A glutamate, set between a leucine and an isoleucine on a β-strand, marks the site on the target, the peptidase M22 glycoprotease YdiC from the unclassified Microgenomates group. The binder is a nanobody, numbered sequentially rather than by an antibody scheme.

Target sequence: MRLYIDTSSNLSTTVSLGRKTLEIDTKESHSQVVIQSINKLLGHTPKNLSKLSEVRVNVGPGSFTGLRVGVAIANTLGFVLGIKVNGKKLLNSPPIEPKYQ

Starting nanobody: DVQLVESGGGLVQPGGSLRLSCAASGRTSSIAFMGWFRQAPGKEREFVVAIGDNIRAKDAVSLEGRFTISRDNAKNTVYLQINSLRPEDTAVYYCASTLSSDPYYGFNKKDYDYWGQGTLVTVSS

Predicted complex (target, then binder):
């Protein structure tokens, strides 16, 4: 399963698992919204994290604060689960960095 | 109880646009999620898009950007804007609602408690 994270906008956060997508108006923390959305898309079964094969994250351009959060979560998942982030395995590559502007 | 009435269906040429409406009445303050499903001839009813308080749930069909859901709380009505219509969009479009606030329930037809009668969209030249 492929996880997609987009926190490039201050107005909303997008999280996708395969074909299922949640768009959430961001009123609070981007990080809480992303984590809660991942849990809901996995059906509150954290062991299903091992079924993730790849993480994709929007690196920008966009909101400085939002991009940092999405990229940090994606890098953490890629490192902890040993899966690719934006096509790169982090054990063999530098972490993914956002494009500020 | 909640009653849902769809409108806005019709015959349209490929590339055209339609705006479907779903007016809710009854216990509307208890509705957590409202959504659109569609059923093409010979197919199962499939999820298209849904909207809650601060969240939208979408399937891959709506990710193409042709389907936009919106909500008018003053009228207890949700809308489905369909742009760039294709023949494969021909279907009966059903409005559905649920009292559950869990977005996980919003993707399956079994998650919805109330249904409208449907509005037919035909895309043909």
């Amino acid at each position: 399963m492929r996880l997609y994270i987009d926190t490039s906008s201050n107005l909303s956060t997008t999280v996708s698992l395969g074909r299922k997508t949640l768009e959430i108006d961001t009123k609070e923390s981007h990080s809480q919204v992303v984590i809660q959305s991942i849990n809901k898309l996995l059906g509150h079964t954290p062991k299903n994290l091992s079924k993730l094969s790849e993480v994709r994250v929007n690196v920008g351009p966009g909101s400085f604060t939002g991009l940092r959060v999405g990229v940090a979560i994606a890098n953490t998942l890629g490192f902890v689960l040993g899966i690719k982030v934006n096509g790169k395995k982090l054990l063999n590559s530098p972490p993914i960095e956002p494009k500020y502007q | 109880d909640v009653q849902l009435v769809e409108s806005g269906g019709g015959l349209v040429q490929p590339g055209g646009s339609l705006r479907l409406s779903c007016a809710a009445s009854g216990r509307t303050s208890s509705i957590a999620f409202m959504g659109w499903f569609r059923q093409a001839p010979g197919k199962e009813r499939e999820f298209v898009v849904a909207i809650g308080d601060n969240i939208r749930a979408k399937d891959a069909v709506s990710l193409e950007g042709r389907f936009t859901i919106s909500r008018d709380n003053a009228k207890n009505t949700v809308y489905l804007q369909i742009n760039s219509l294709r023949p494969e969009d021909t279907a009966v479009y059903y409005c559905a609602s649920t009292l559950s606030s869990d977005p996980y329930y919003g993707f399956n037809k079994k998650d919805y408690d109330y249904w409208g009668q449907g509005t037919l969209v035909t895309v043909s030249s």

Every structure here is computed, and each statement about binding rests on a predicted score for the interface, not a measurement.

At the start, the nanobody's CDR2 runs alongside the target strand, its N54, R56 and K58 making backbone hydrogen bonds with the target's D25, E23 and T21. CDR3 reaches toward a neighbouring helix. Mutations are always in the nanobody, and each candidate is built from and compared with the incumbent, the best design so far.

## Candidate 1

What do I55->V, R56->G and K58->Y in CDR2 do together with Y104->E in CDR3?

Prediction: Binding is expected to be far weaker. In the incumbent, I55 rests against the target's L22 and I24, R56 and K58 form salt bridges with its E23, and Y104 lies against its K40. The candidate cannot be placed reliably, so its contacts are unknown and no single mutation can be blamed.

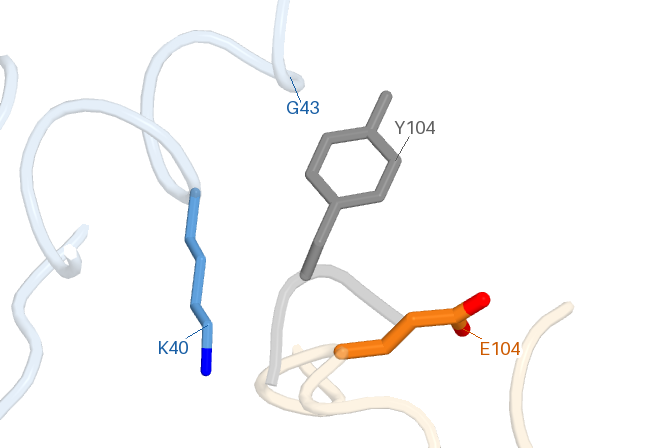
Y104->E beside the target's K40 and G43, with the old side chain gray, the new one orange and target residues blue. Here and below, any dashes link polar atoms that lie close in one sampled model; the text follows the consensus of the predictions, so the two can differ.

## Candidate 2

How does CDR3 respond to Y104->W and F107->V?

Prediction: The candidate is inferior by the score, and its position on the target is uncertain. F107 normally covers the target's K20, L22 and L41. Valine may be too small for that patch, though the bulkier tryptophan at 104 could also matter.

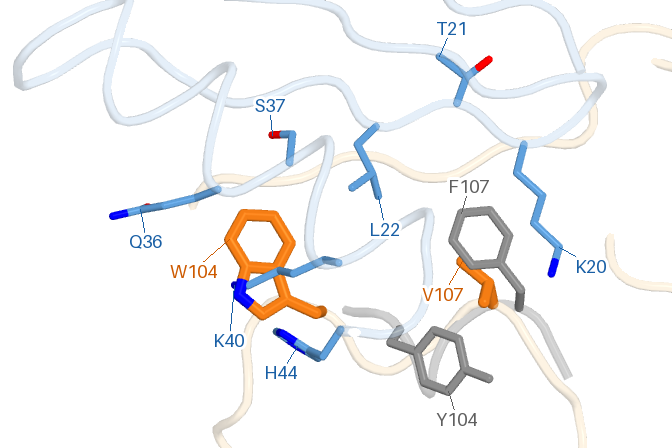
Y104->W and F107->V near the target's K20, L22 and K40.

## Candidate 3

What follows from A57->G and D59->I in CDR2?

Prediction: The pair is predicted to diminish binding. A57 only grazes the target's T21 and L22, while D59 forms a salt bridge with its R19. Glycine adds flexibility and isoleucine removes the charge, but without a dependable model neither is an established cause.

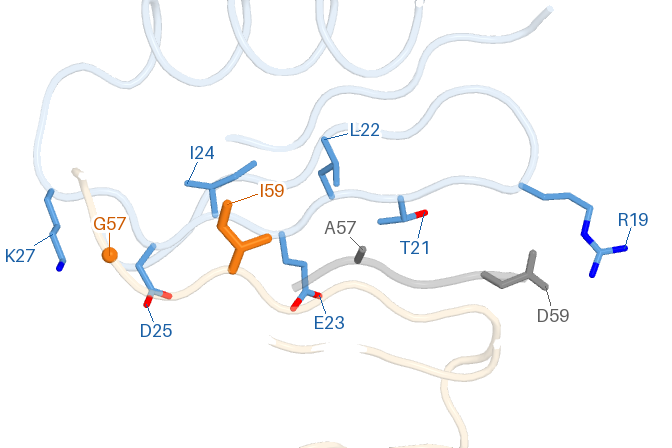
A57->G and D59->I near the target's R19, T21 and L22.

## Candidate 4

What is the effect of I55->H with Y104->F?

Prediction: By the score, this is far inferior, and no trustworthy complex emerges. Polar histidine plausibly suits the target's hydrophobic L22 and I24 less well than isoleucine does. Position 104 loses its hydroxyl at the same time, so the effects cannot be separated.

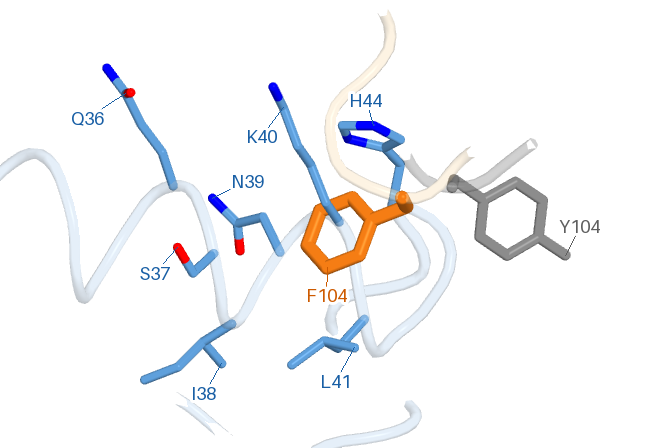
Y104->F near the target's K40, L41 and H44.

## Candidate 5

What does R56->H do alone?

Prediction: The nanobody is predicted to bind more weakly. Arginine forms salt bridges with the target's E23 and D25. The new arrangement is unresolved, but histidine is shorter and mostly uncharged, so it probably complements these acids poorly.

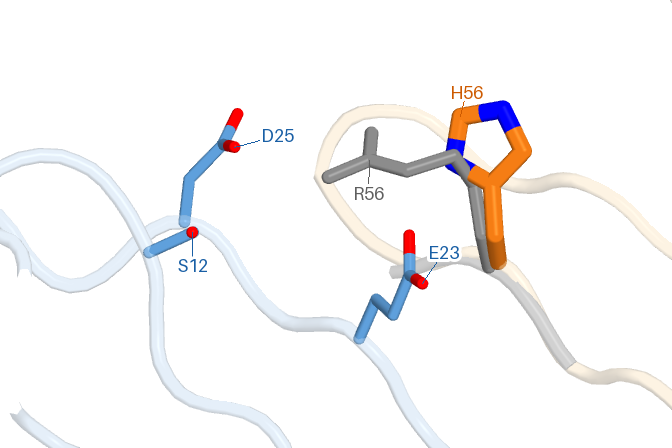
R56->H with the target's S12, E23 and D25.

## Candidate 6

How do A57->T and D59->W compare with the incumbent?

Prediction: They are inferior by the score. A branched, polar side chain replaces the alanine near the target's T21 and L22, and a large ring replaces the acid paired with its R19. The modelled placement is too doubtful to show which matters.

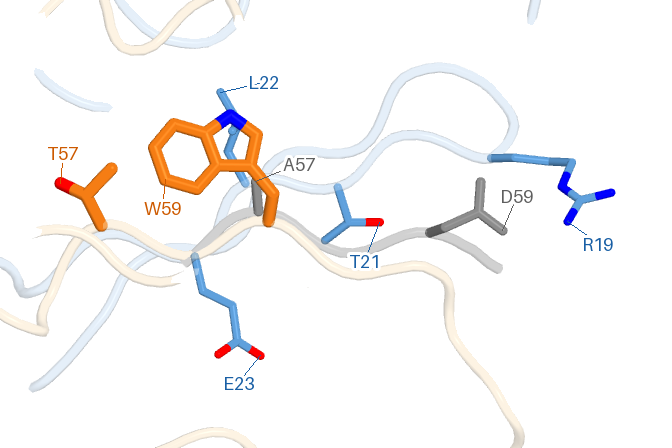
A57->T and D59->W near the target's R19, T21 and L22.

## Candidate 7

What happens with D59->L in CDR2 and D102->N in CDR3?

Prediction: Weaker binding is expected. Both mutations remove a negative charge, one paired with the target's R19 and the other just brushing its K40 and H44. No convincing binding mode is found, leaving the cause open.

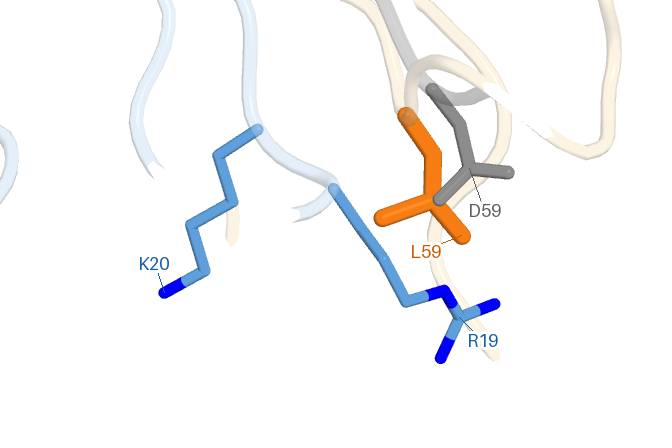
D59->L beside the target's R19 and K20.

## Candidate 8

Where do R56->G, K58->R, D102->T and Y104->F leave the design?

Prediction: It is far inferior by the score, with no reliable geometry. Position 58 stays positive, but glycine at 56 offers the target's E23 and D25 no side chain. That fits the result for R56->H, although the other mutations may contribute.

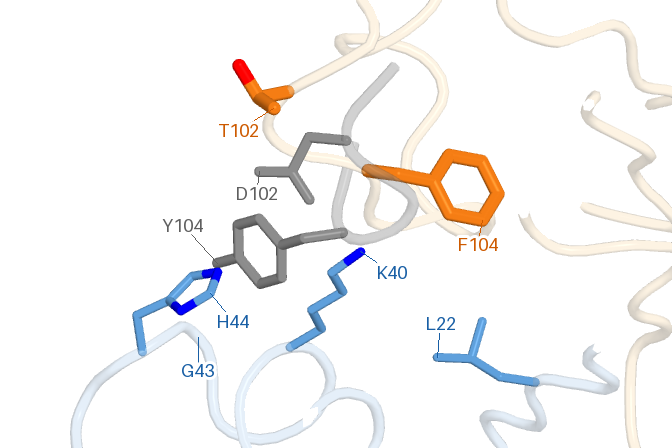
D102->T and Y104->F near the target's K40, G43 and H44.

## Candidate 9

What comes of N54->K, A57->T, K58->T and Y104->L?

Prediction: This set is predicted to diminish binding. It alters residues that meet the target's D25, T21, E23 and K40. Lysine at 54 could in principle pair with D25, but the model is too uncertain to show that. The starting design remains the incumbent.

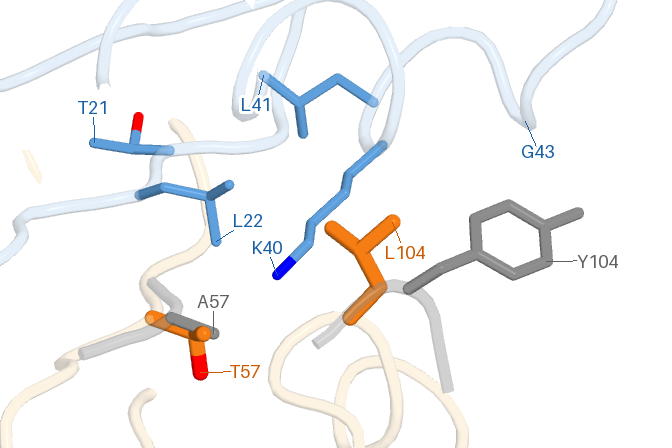
A57->T and Y104->L near the target's T21, L22 and K40.

## Candidate 10

How do R56->K and A57->L in CDR2 fare with T98->I and N108->D in CDR3?

Prediction: The candidate is predicted to bind more tightly and becomes the incumbent, carrying all four mutations forward. K56 keeps the backbone hydrogen bond to the target's E23 but lacks arginine's salt bridges in this model. L57, like alanine, only skims the target's T21 and L22, and neither 98 nor 108 makes steady contact. These contacts do not explain the gain.

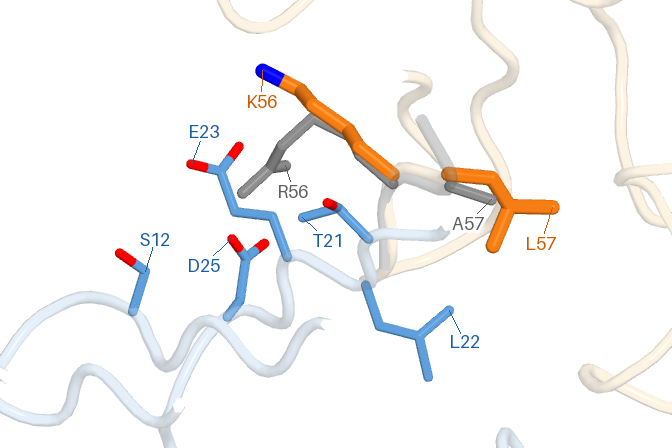
R56->K and A57->L with the target's T21, L22, E23 and D25.

## Candidate 11

What do K58->E and D59->G bring to CDR2?

Prediction: Far weaker binding is expected, and the complex is poorly defined. The incumbent's K58 pairs with the target's E23, and its D59 with R19. Both salt bridges are given up, and glutamate at 58 would probably repel E23.

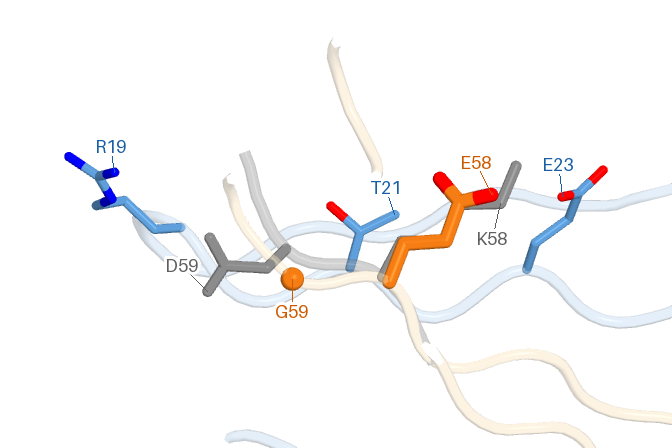
K58->E and D59->G with the target's R19, T21 and E23.

## Candidate 12

What is the effect of L57->Q by itself?

Prediction: The score rates it far inferior, and no credible placement is found. Leucine has only slight contact with the target's T21 and L22, so the interface does not account for so large a loss. A hydrophobic side chain here may help hold CDR2 in shape.

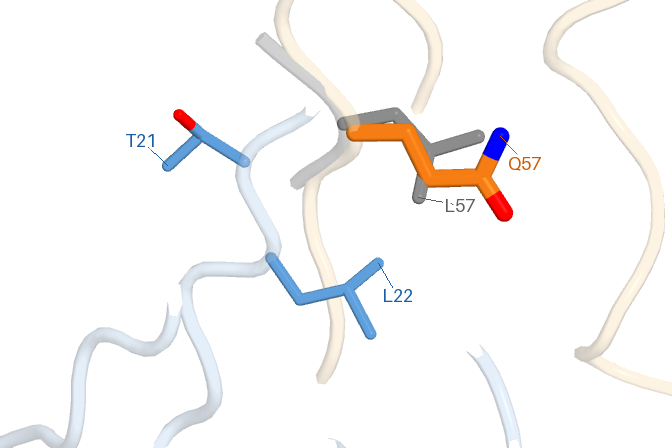
L57->Q beside the target's T21 and L22.

## Candidate 13

What happens when A32->G in CDR1 accompanies D59->G?

Prediction: Together they are predicted to boost binding, and both enter the incumbent. Neither glycine steadily contacts the target, and the salt bridge to its R19 disappears. Elsewhere, K56 gains a salt bridge to the target's E23, P103 settles against its L22, and Y104 moves from its K40 to L42.

The glycines may let the loops reseat, though neither can be credited alone. The R19 pairing is evidently dispensable here, which points to K58->E as the likelier problem in candidate 11.

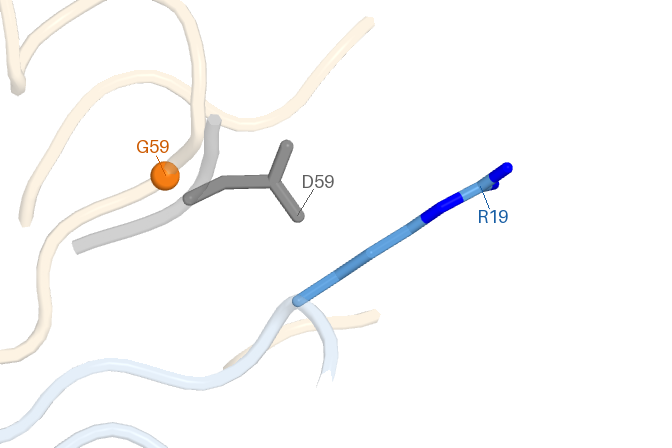
D59->G beside the target's R19.

## Candidate 14

How does K56->R, a return to arginine, work with D102->Y?

Prediction: The score is essentially level, so the incumbent stays. R56 adds a salt bridge to the target's D25, while Y102 loses the faint contact with its K40. Y105 takes over from P103 against the target's L22 and K40, and Y104 leaves L42. These exchanges may cancel, and either long, basic side chain seems acceptable at 56.

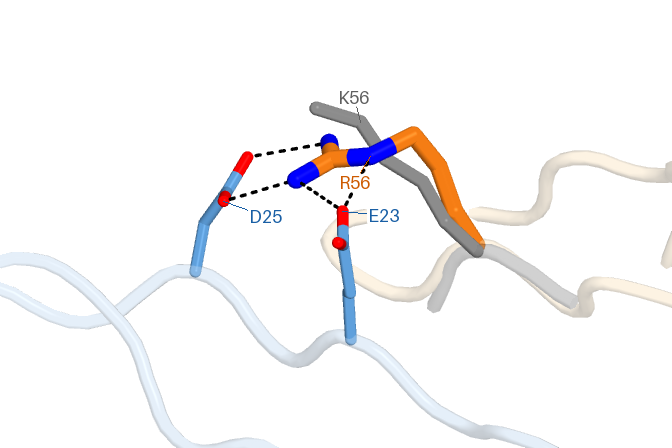
K56->R with the target's E23 and D25.

## Candidate 15

What results from I55->H with F107->W?

Prediction: The nanobody is predicted to bind far more weakly and cannot be positioned with confidence. In the incumbent, I55 meets the target's I24, and F107 lies across its K20, T21 and L22. Histidine adds polarity and tryptophan adds bulk, and either could disturb this close fit.

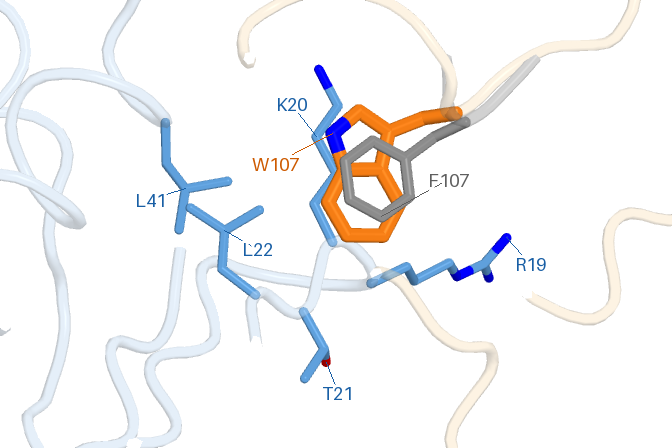
F107->W near the target's K20, T21 and L22.

## Candidate 16

What do P103->A and Y104->F do in CDR3?

Prediction: They are predicted to diminish binding greatly. P103 sits against the target's L22 and K40, and Y104 against its L42 and G43, whereas the replacements merely graze K40. The framework's A60 gains contact with the target's R19, and K58 fits less closely against E23. Losing proline's rigidity, tyrosine's hydroxyl or both may loosen the loop.

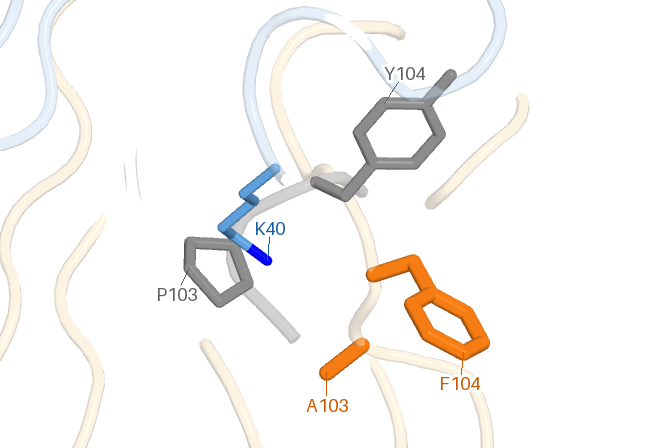
P103->A and Y104->F beside the target's K40.

## Candidate 17

How does the single mutation K58->L fare?

Prediction: It is superior by the score and is kept. Leucine gives up the salt bridge to the target's E23 but retains the backbone hydrogen bond and close contact with its T21, while N54 gains contact with D25. With K56 already paired to E23, a second positive charge may be unnecessary, and leucine may suit the methyl group of T21.

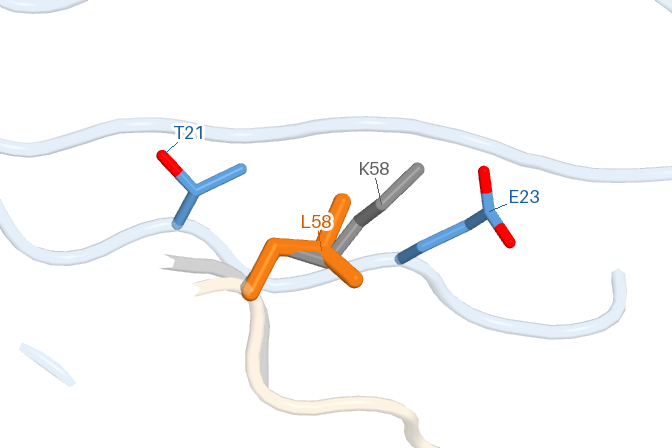
K58->L with the target's T21 and E23.

## What this target wants

Candidate 17 is the best design overall, carrying A32->G, R56->K, A57->L, K58->L, D59->G, T98->I and N108->D. It is far superior to the start by the score, although its predicted interface is only moderately confident.

Final nanobody: DVQLVESGGGLVQPGGSLRLSCAASGRTSSIGFMGWFRQAPGKEREFVVAIGDNIKLLGAVSLEGRFTISRDNAKNTVYLQINSLRPEDTAVYYCASILSSDPYYGFDKKDYDYWGQGTLVTVSS

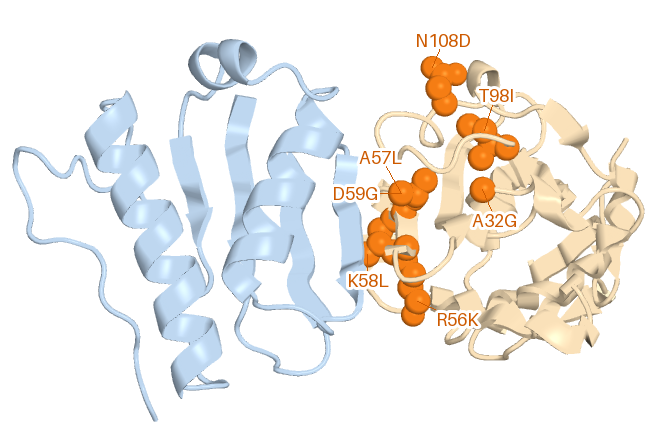
The whole final complex, with the target pale blue, the nanobody pale orange and the side chains that differ from the start as orange spheres.

The predictions favor a CDR2 that pairs with the target strand through backbone hydrogen bonds, from N54 to D25, K56 to E23 and L58 to T21. Position 56 does best with lysine or arginine facing E23. The neighbouring side chains are hydrophobic: I55 covers the target's L22 and I24, L58 joins the framework's L63 against T21, and L57 beats glutamine despite making little contact. Glycine serves at 59 alongside G32, with no need for a salt bridge to the target's R19.

In CDR3, the predictions favor keeping the rings. P103 meets the target's L22 and K40, F107 covers its K20, T21 and L22, and Y104 lies against L42 and G43 while making a hydrogen bond to K20 that involves the backbone.

The clearest things to avoid are histidine at 56 and glutamine at 57, each unfavorable alone. An acid at 58, bulky hydrophobic residues at 59, and replacements for I55, P103, Y104 or F107 also appear only in inferior candidates, but always with other mutations, so those warnings are less certain.